# Reshaping a minibinder against hemerythrin

The surface covered by this binder was mostly helical, with a loop at either end. It brought together a stretch near the start of the target's chain and a stretch at its end, offering exposed nonpolar side chains among threonines and charged residues. The target was hemerythrin from Paenibacillus, possibly a single domain of the full protein.

Target sequence: MKTIDTQAVFTTLTHPLYQLTEAIDRLKEEHALLEEKLVELYAMARTIGLQDETGNWTPALLQLGQTVKAFWMELEAHSKWEEATMFPMITWYFGETLEQFTLMEQEHELAEQYILAFIEPVERLTAPVEQEEAKELASMLVQAYAILRNHFRQEEEIIDALADRSNHFGGF

The starting design, an 80-residue minibinder: SLSDEEKFYKLREFLAEVKKSGEKYIDYFTEENKKDFYEVYEFVSEKLKTATPSDFLTLKIKTLALDDTVQQSYEYRKNQ

All structures and binding outcomes described here were computed, and none was measured.

The binder's third helix supplied most of the starting interface, running from target K28 past T21 and H15 to V9. Its second helix lay against target T11, T12, L13 and Y18, while its first reached target D164 and F172. Each mutant carried one or two replacements and was compared with the parent, meaning the best design up to that point.

## A65Q and D68V

In the binder's third helix, A65 and D68 both rested against target H15, and D68 also hydrogen-bonded to it. They became glutamine and valine.

This mutant was expected to be a far weaker binder, and the parent stayed. No reliable bound arrangement emerged. Valine cannot make the aspartate's hydrogen bond, and glutamine may have crowded the histidine, but either replacement could have been responsible.

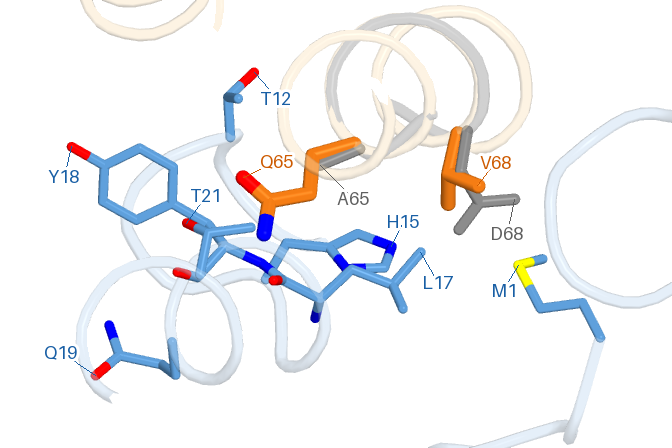
Binder A65Q and D68V overlaid on the parent's pose near target H15, L17 and Y18, with old side chains gray, new ones orange and target residues blue. Only one of the repeated predictions is pictured each time, with dashes for its possible hydrogen bonds; the text counts only contacts that most of the models share.

## D36I

Isoleucine replaced binder D36, a second-helix residue that hydrogen-bonded to target T11 and touched both T11 and L13.

By the score, the mutant was far inferior, and it was dropped. Its position on the target was uncertain. Isoleucine has no polar group in its side chain, so losing the hydrogen bond was a plausible cause.

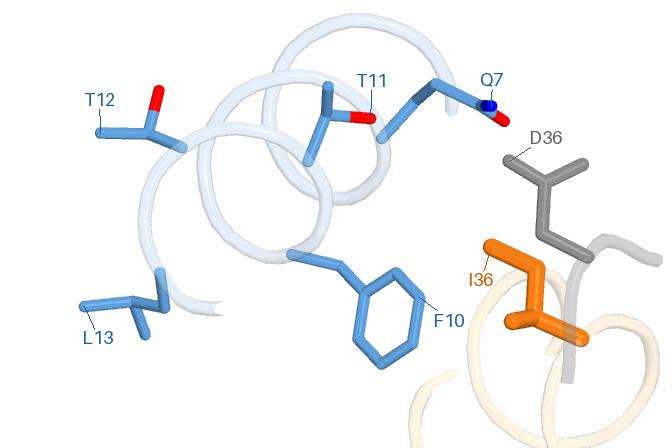
Binder D36I beside target T11, T12 and L13.

## N33V

One turn earlier in the same helix, binder N33 leaned on target T11. It was changed to valine.

A much weaker binder was expected, so the asparagine remained. The mutant could not be placed with confidence. Perhaps this spot preferred a polar residue, or the helix tolerated branched valine poorly, but the original contact hardly explained so large a loss.

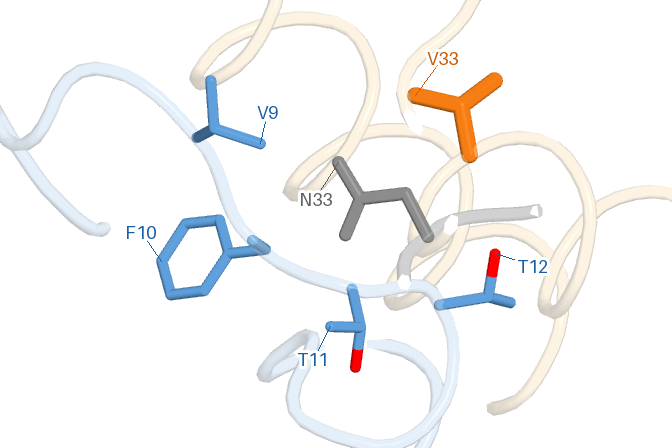
Binder N33V overlaid on the parent's pose near target F10, T11 and T12.

## I61V and L66T

Binder I61 sat against target L17, T21 and F169, and binder L66 against target T12. These third-helix residues were shortened to valine and threonine.

The pair proved far inferior by the score and was discarded, with no dependable model of the complex. Both replacements removed nonpolar surface, which may have loosened the packing, although their effects could not be separated.

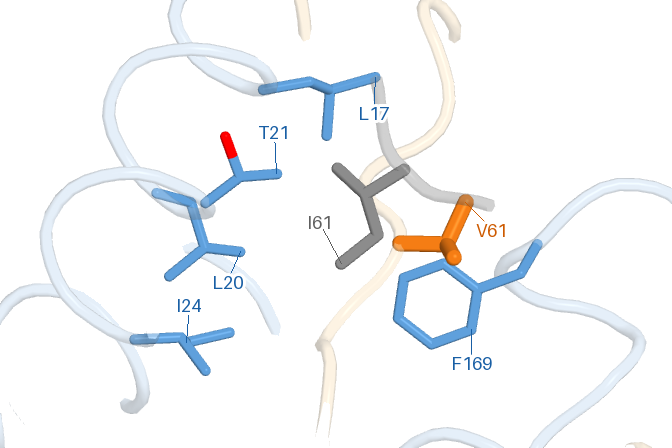
Binder I61V overlaid on the parent's pose among target L17, T21 and F169.

## D36W and L66H

Tryptophan took the place of binder D36, the hydrogen-bond partner of target T11 and a neighbour of L13. Histidine replaced binder L66, which touched target T12.

The result was expected to bind far more weakly than the parent and was not kept. Its contacts could not be established. A lost hydrogen bond, the bulk of tryptophan or the greater polarity of histidine could each have contributed.

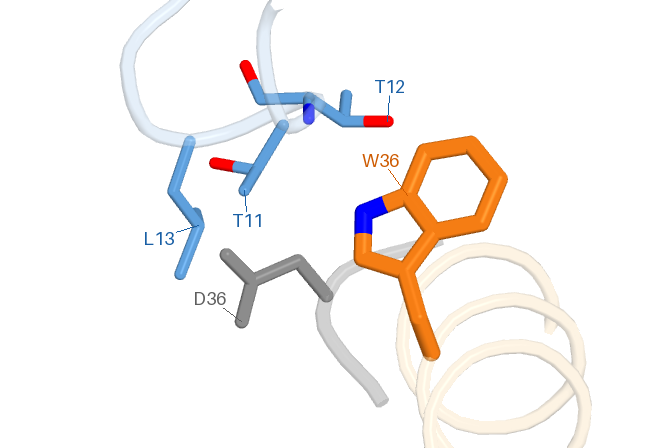
Binder D36W overlaid on the parent's pose beside target T11, T12 and L13.

## K10W and T58H

Binder K10, in the first helix, lay against target F172 and became tryptophan. Binder T58, in the third, fitted against target T21, I24 and D25 and became histidine.

The parent remained far superior by the score, and the mutant had no convincing placement. Either new ring might have been too bulky for its surroundings.

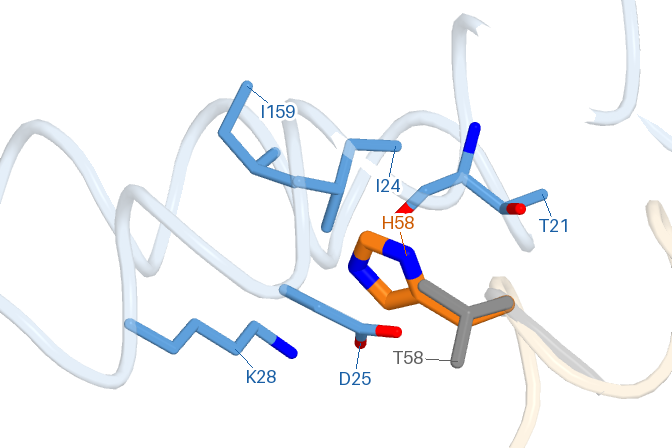
Binder T58H overlaid on the parent's pose near target T21, I24 and D25.

## L57R and K62R

Two residues in the binder's third helix became arginine. L57 had touched target I24, I159 and A163. K62 had lain along target Y18 and T21, hydrogen-bonding to T21 and forming salt bridges with E22 and D25.

This mutant was expected to be a much weaker binder and was set aside. Its bound geometry was unresolved. Arginine preserved the charge at position 62 but brought one to a nonpolar patch at 57, making the latter a reasonable, unproven suspect.

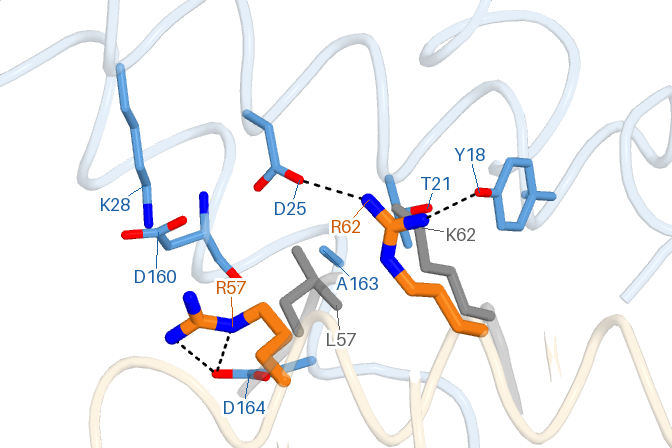
Binder L57R and K62R with target Y18, T21, D25 and A163.

## Q72V

Toward the end of the third helix, binder Q72 touched target F10 and hydrogen-bonded to its backbone. Valine was put in its place.

The score marked this mutant as far inferior, and glutamine stayed. No trustworthy pose was found. A short, nonpolar side chain cannot supply that hydrogen bond, which may have helped hold the target's loop in this parent.

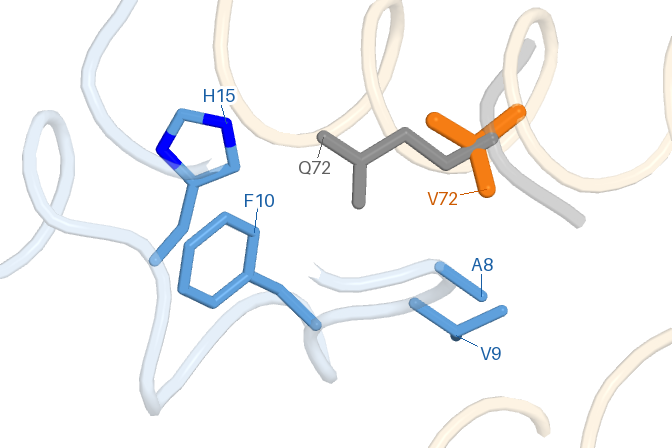
Binder Q72V overlaid on the parent's pose near target V9, F10 and H15.

## D36V

Here valine replaced binder D36, with its hydrogen bond to target T11 and its packing against T11 and L13.

The mutant was expected to be a weaker binder and was passed over. The loss was milder than with isoleucine, though the placement was again uncertain. Every mutant lacking this aspartate had lost ground, suggesting that its small polar side chain suited the target's threonine-rich stretch.

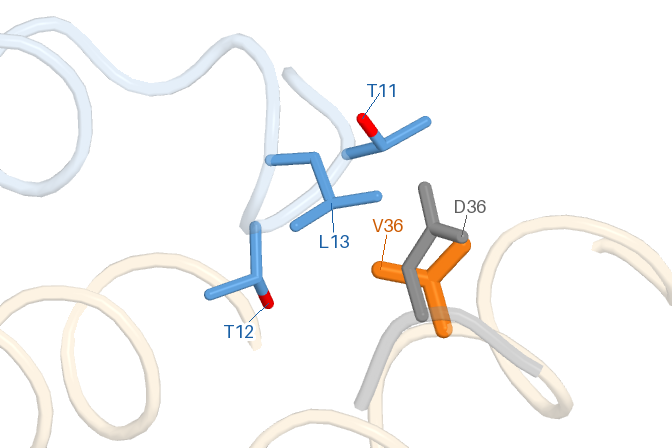
Binder D36V beside target T11, T12 and L13.

## L57F

Binder L57, the third-helix residue facing target I24, I159 and A163, was replaced with phenylalanine.

Far superior by the score, this mutant became the new parent. The ring kept target I24 and A163 and reached Y93 and F94 in place of I159. Nearby, binder F56 gained a contact with target N167, while binder T58 lost one with target D25. A larger nonpolar side chain probably filled this patch better, with the target's aromatic rings as suitable partners.

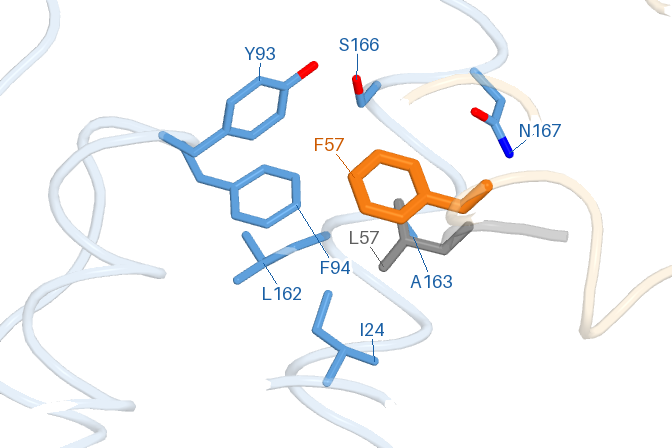
Binder L57F among target I24, Y93, F94 and A163.

## I61W and T69K

In the new parent's third helix, I61 touched target L17, T21 and Y93, and T69 hydrogen-bonded to target T12. They became tryptophan and lysine.

Predicted binding was far weaker, and neither replacement was retained. With no reliable complex to inspect, the cause stayed open. Tryptophan may have overfilled its space, or long, charged lysine may have been a poor substitute for threonine's close hydrogen bond.

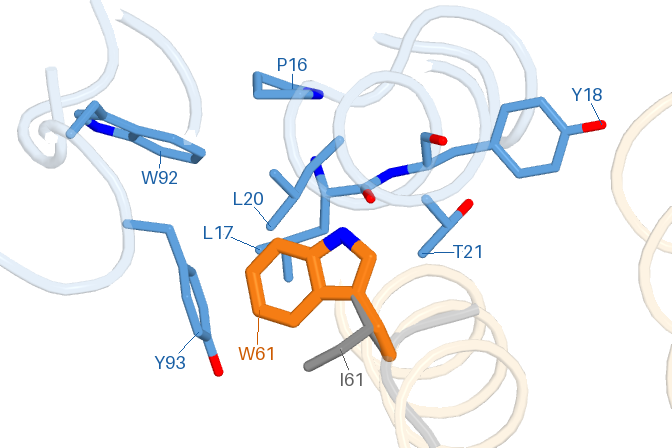
Binder I61W overlaid on the parent's pose among target L17, L20, T21 and Y93.

## I61L and S73T

Leucine replaced binder I61, next to target L17, T21 and Y93. Farther along the third helix, threonine replaced S73, which had no consistent contact with the target.

The mutant was about level with the parent by the score, so the parent stayed. Binder L61 traded target L17 for L20 while keeping T21 and Y93. Binder T73 found no lasting partner, and binder A65 lost its contact with target Y18. The packing seemed to have shifted without a net gain.

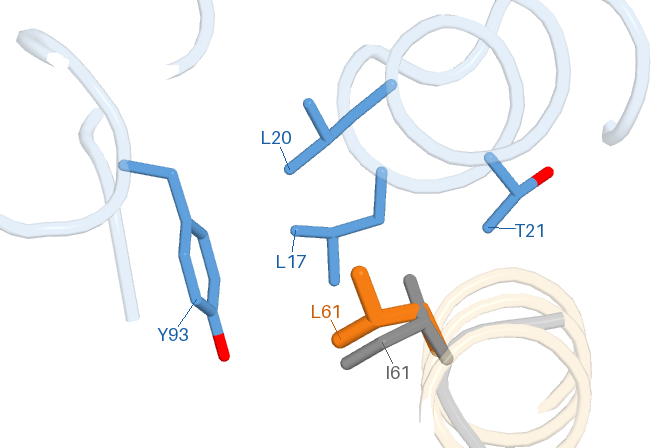
Binder I61L with target L17, L20, T21 and Y93.

## I61L and S73V

Binder I61, still against target L17, T21 and Y93, again became leucine. This time the unengaged binder S73 became valine.

The combination was expected to be a stronger binder, and both replacements were carried forward. Binder L61 made the same contacts as in the previous mutant, but V73 now rested on target F10. Binder K7 gained a salt bridge with target D164, and binder D36 moved its hydrogen bonding from target T11 to T12. Packing was lost between binder D36 and target L13, and between binder F56 and target N167.

The two I61L mutants differed only at position 73, which isolated valine's advantage over threonine. The side chains are similar in shape, but valine has a methyl in place of the hydroxyl, probably a better match for a phenyl ring.

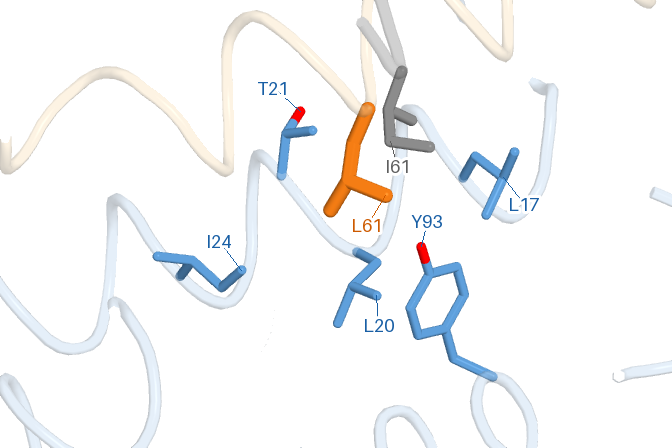
Binder I61L with target L17, L20, T21, I24 and Y93.

## A65M

Binder A65, in the third helix, was now tucked against target H15, L17 and Y18. It was lengthened to methionine.

That left the mutant far inferior by the score, and alanine was kept. Methionine retained those neighbours and added target T12, and binder K62 gained a hydrogen bond to target T21. However, binder D36 lost its hydrogen bonds to target T12, and binder V40 lost touch with target Y18. The longer side chain may have wedged the second helix away from the target, costing more than its new contact was worth.

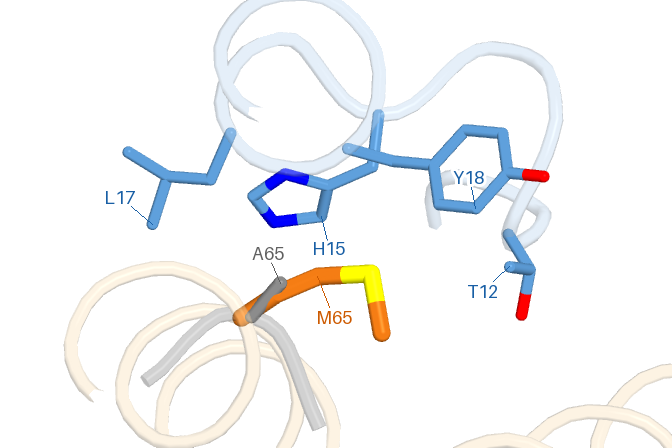
Binder A65M among target T12, H15, L17 and Y18.

## N33F and K60M

Binder N33, in the second helix, only grazed target F10, while binder K60, in the third, hydrogen-bonded to the backbone of target A163. They became phenylalanine and methionine.

A far weaker binder was expected, and the parent was unchanged. The mutant's position could not be pinned down. Methionine lacks the amino group that made the backbone bond, though the large ring at position 33 might also have interfered.

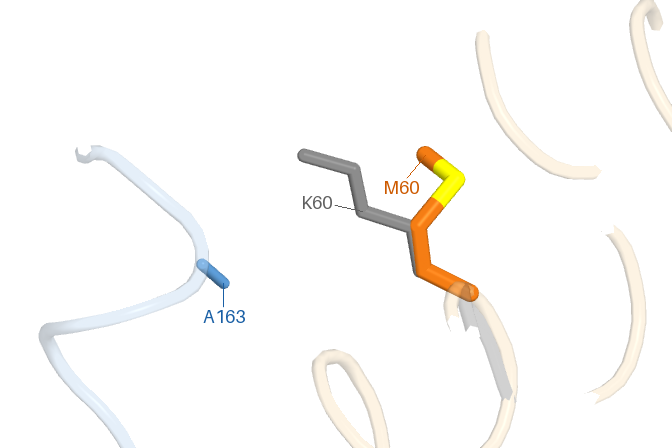
Binder K60M overlaid on the parent's pose beside target A163.

## L11I and F43E

Neither L11 in the binder's first helix nor F43 in its second touched the target consistently in this parent. They were changed to isoleucine and glutamate.

The mutant came out superior by the score and took over as parent. Binder I11 met target F172, and binder E43 both touched and hydrogen-bonded to target Y18. Meanwhile, binder F56 lost contact with target A163, and binder K62 lost its salt bridge to target D25. Isoleucine suits an aromatic face and glutamate can accept a tyrosine's hydrogen bond, so either or both could have helped.

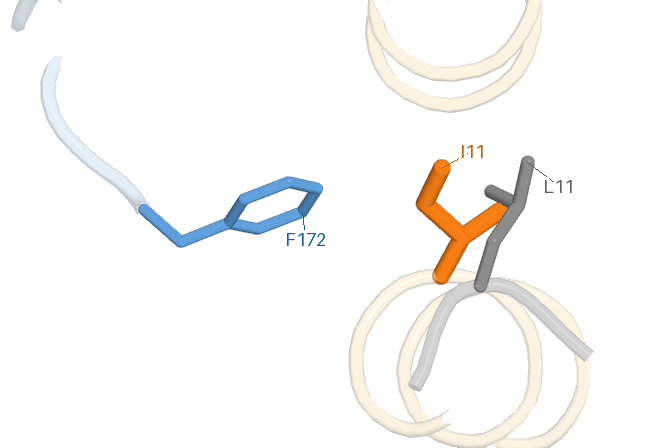
Binder L11I beside target F172.

## N33M and K62V

Methionine replaced binder N33, which brushed target F10 from the second helix. Valine replaced binder K62, which lay across target Y18 and T21 from the third.

This mutant was expected to be a weaker binder and was not adopted. Binder M33 settled against target F10 and binder V62 kept the lysine's partners, but binder V40 lost target Y18. These modest shifts did not clearly explain the result. Removing a positive charge near target E22 and D25 may have mattered.

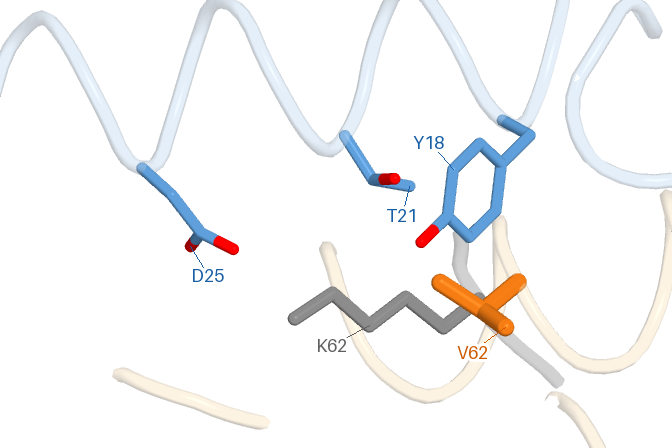
Binder K62V near target Y18, T21 and D25.

## The design with L11I, F43E, L57F, I61L and S73V

The best design overall carried these five replacements. It was expected to be a far stronger binder than the starting design, and its interface was modelled with confidence.

Final sequence: SLSDEEKFYKIREFLAEVKKSGEKYIDYFTEENKKDFYEVYEEVSEKLKTATPSDFFTLKLKTLALDDTVQQVYEYRKNQ

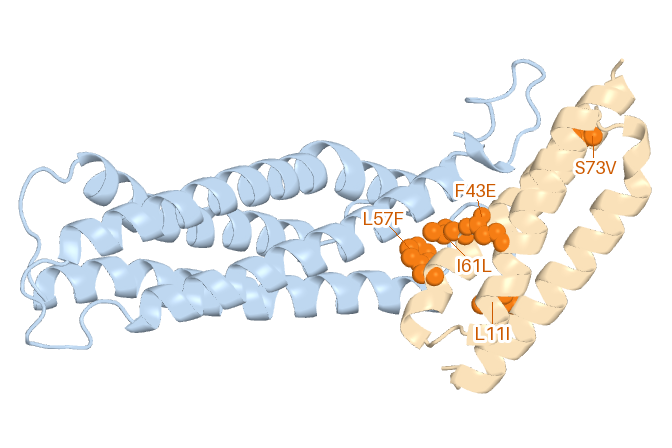
The whole final complex, with the target pale blue, the binder pale orange and the side chains that differ from the start as orange spheres.

## What this target wants from a binder

The predictions favored a nonpolar core on the binder's third helix. The clearest gain came from phenylalanine at position 57, which ended up against target I24, Y93, L162 and A163. A medium-sized aliphatic residue, leucine or isoleucine, suited binder position 61 near target T21 and Y93. Small alanine suited position 65 against target H15, L17 and Y18, and valine was preferred over threonine at 73, beside target F10.

Around that core, the favored design kept polar anchors. Binder D36 had the best support, finishing with hydrogen bonds to the backbone of target T12 and L13. Binder K60 bonded to the backbone near the target's end, D68 to target H15 and T69 to target T12, although these were changed only in double mutants. Likewise, binder E43 at target Y18 and binder I11 at target F172 were favored as a pair.

The predictions argued against nonpolar replacements for binder D36, extra bulk at 65 and, in the starting design, valine at 33 or 72. Paired replacements also cast doubt on a charge at 57 and large rings at 58 or 61. Overall, they favored adding nonpolar surface where the target's aromatic residues had room for it, while keeping tight spots small and hydrogen-bonding side chains beside the target's loops.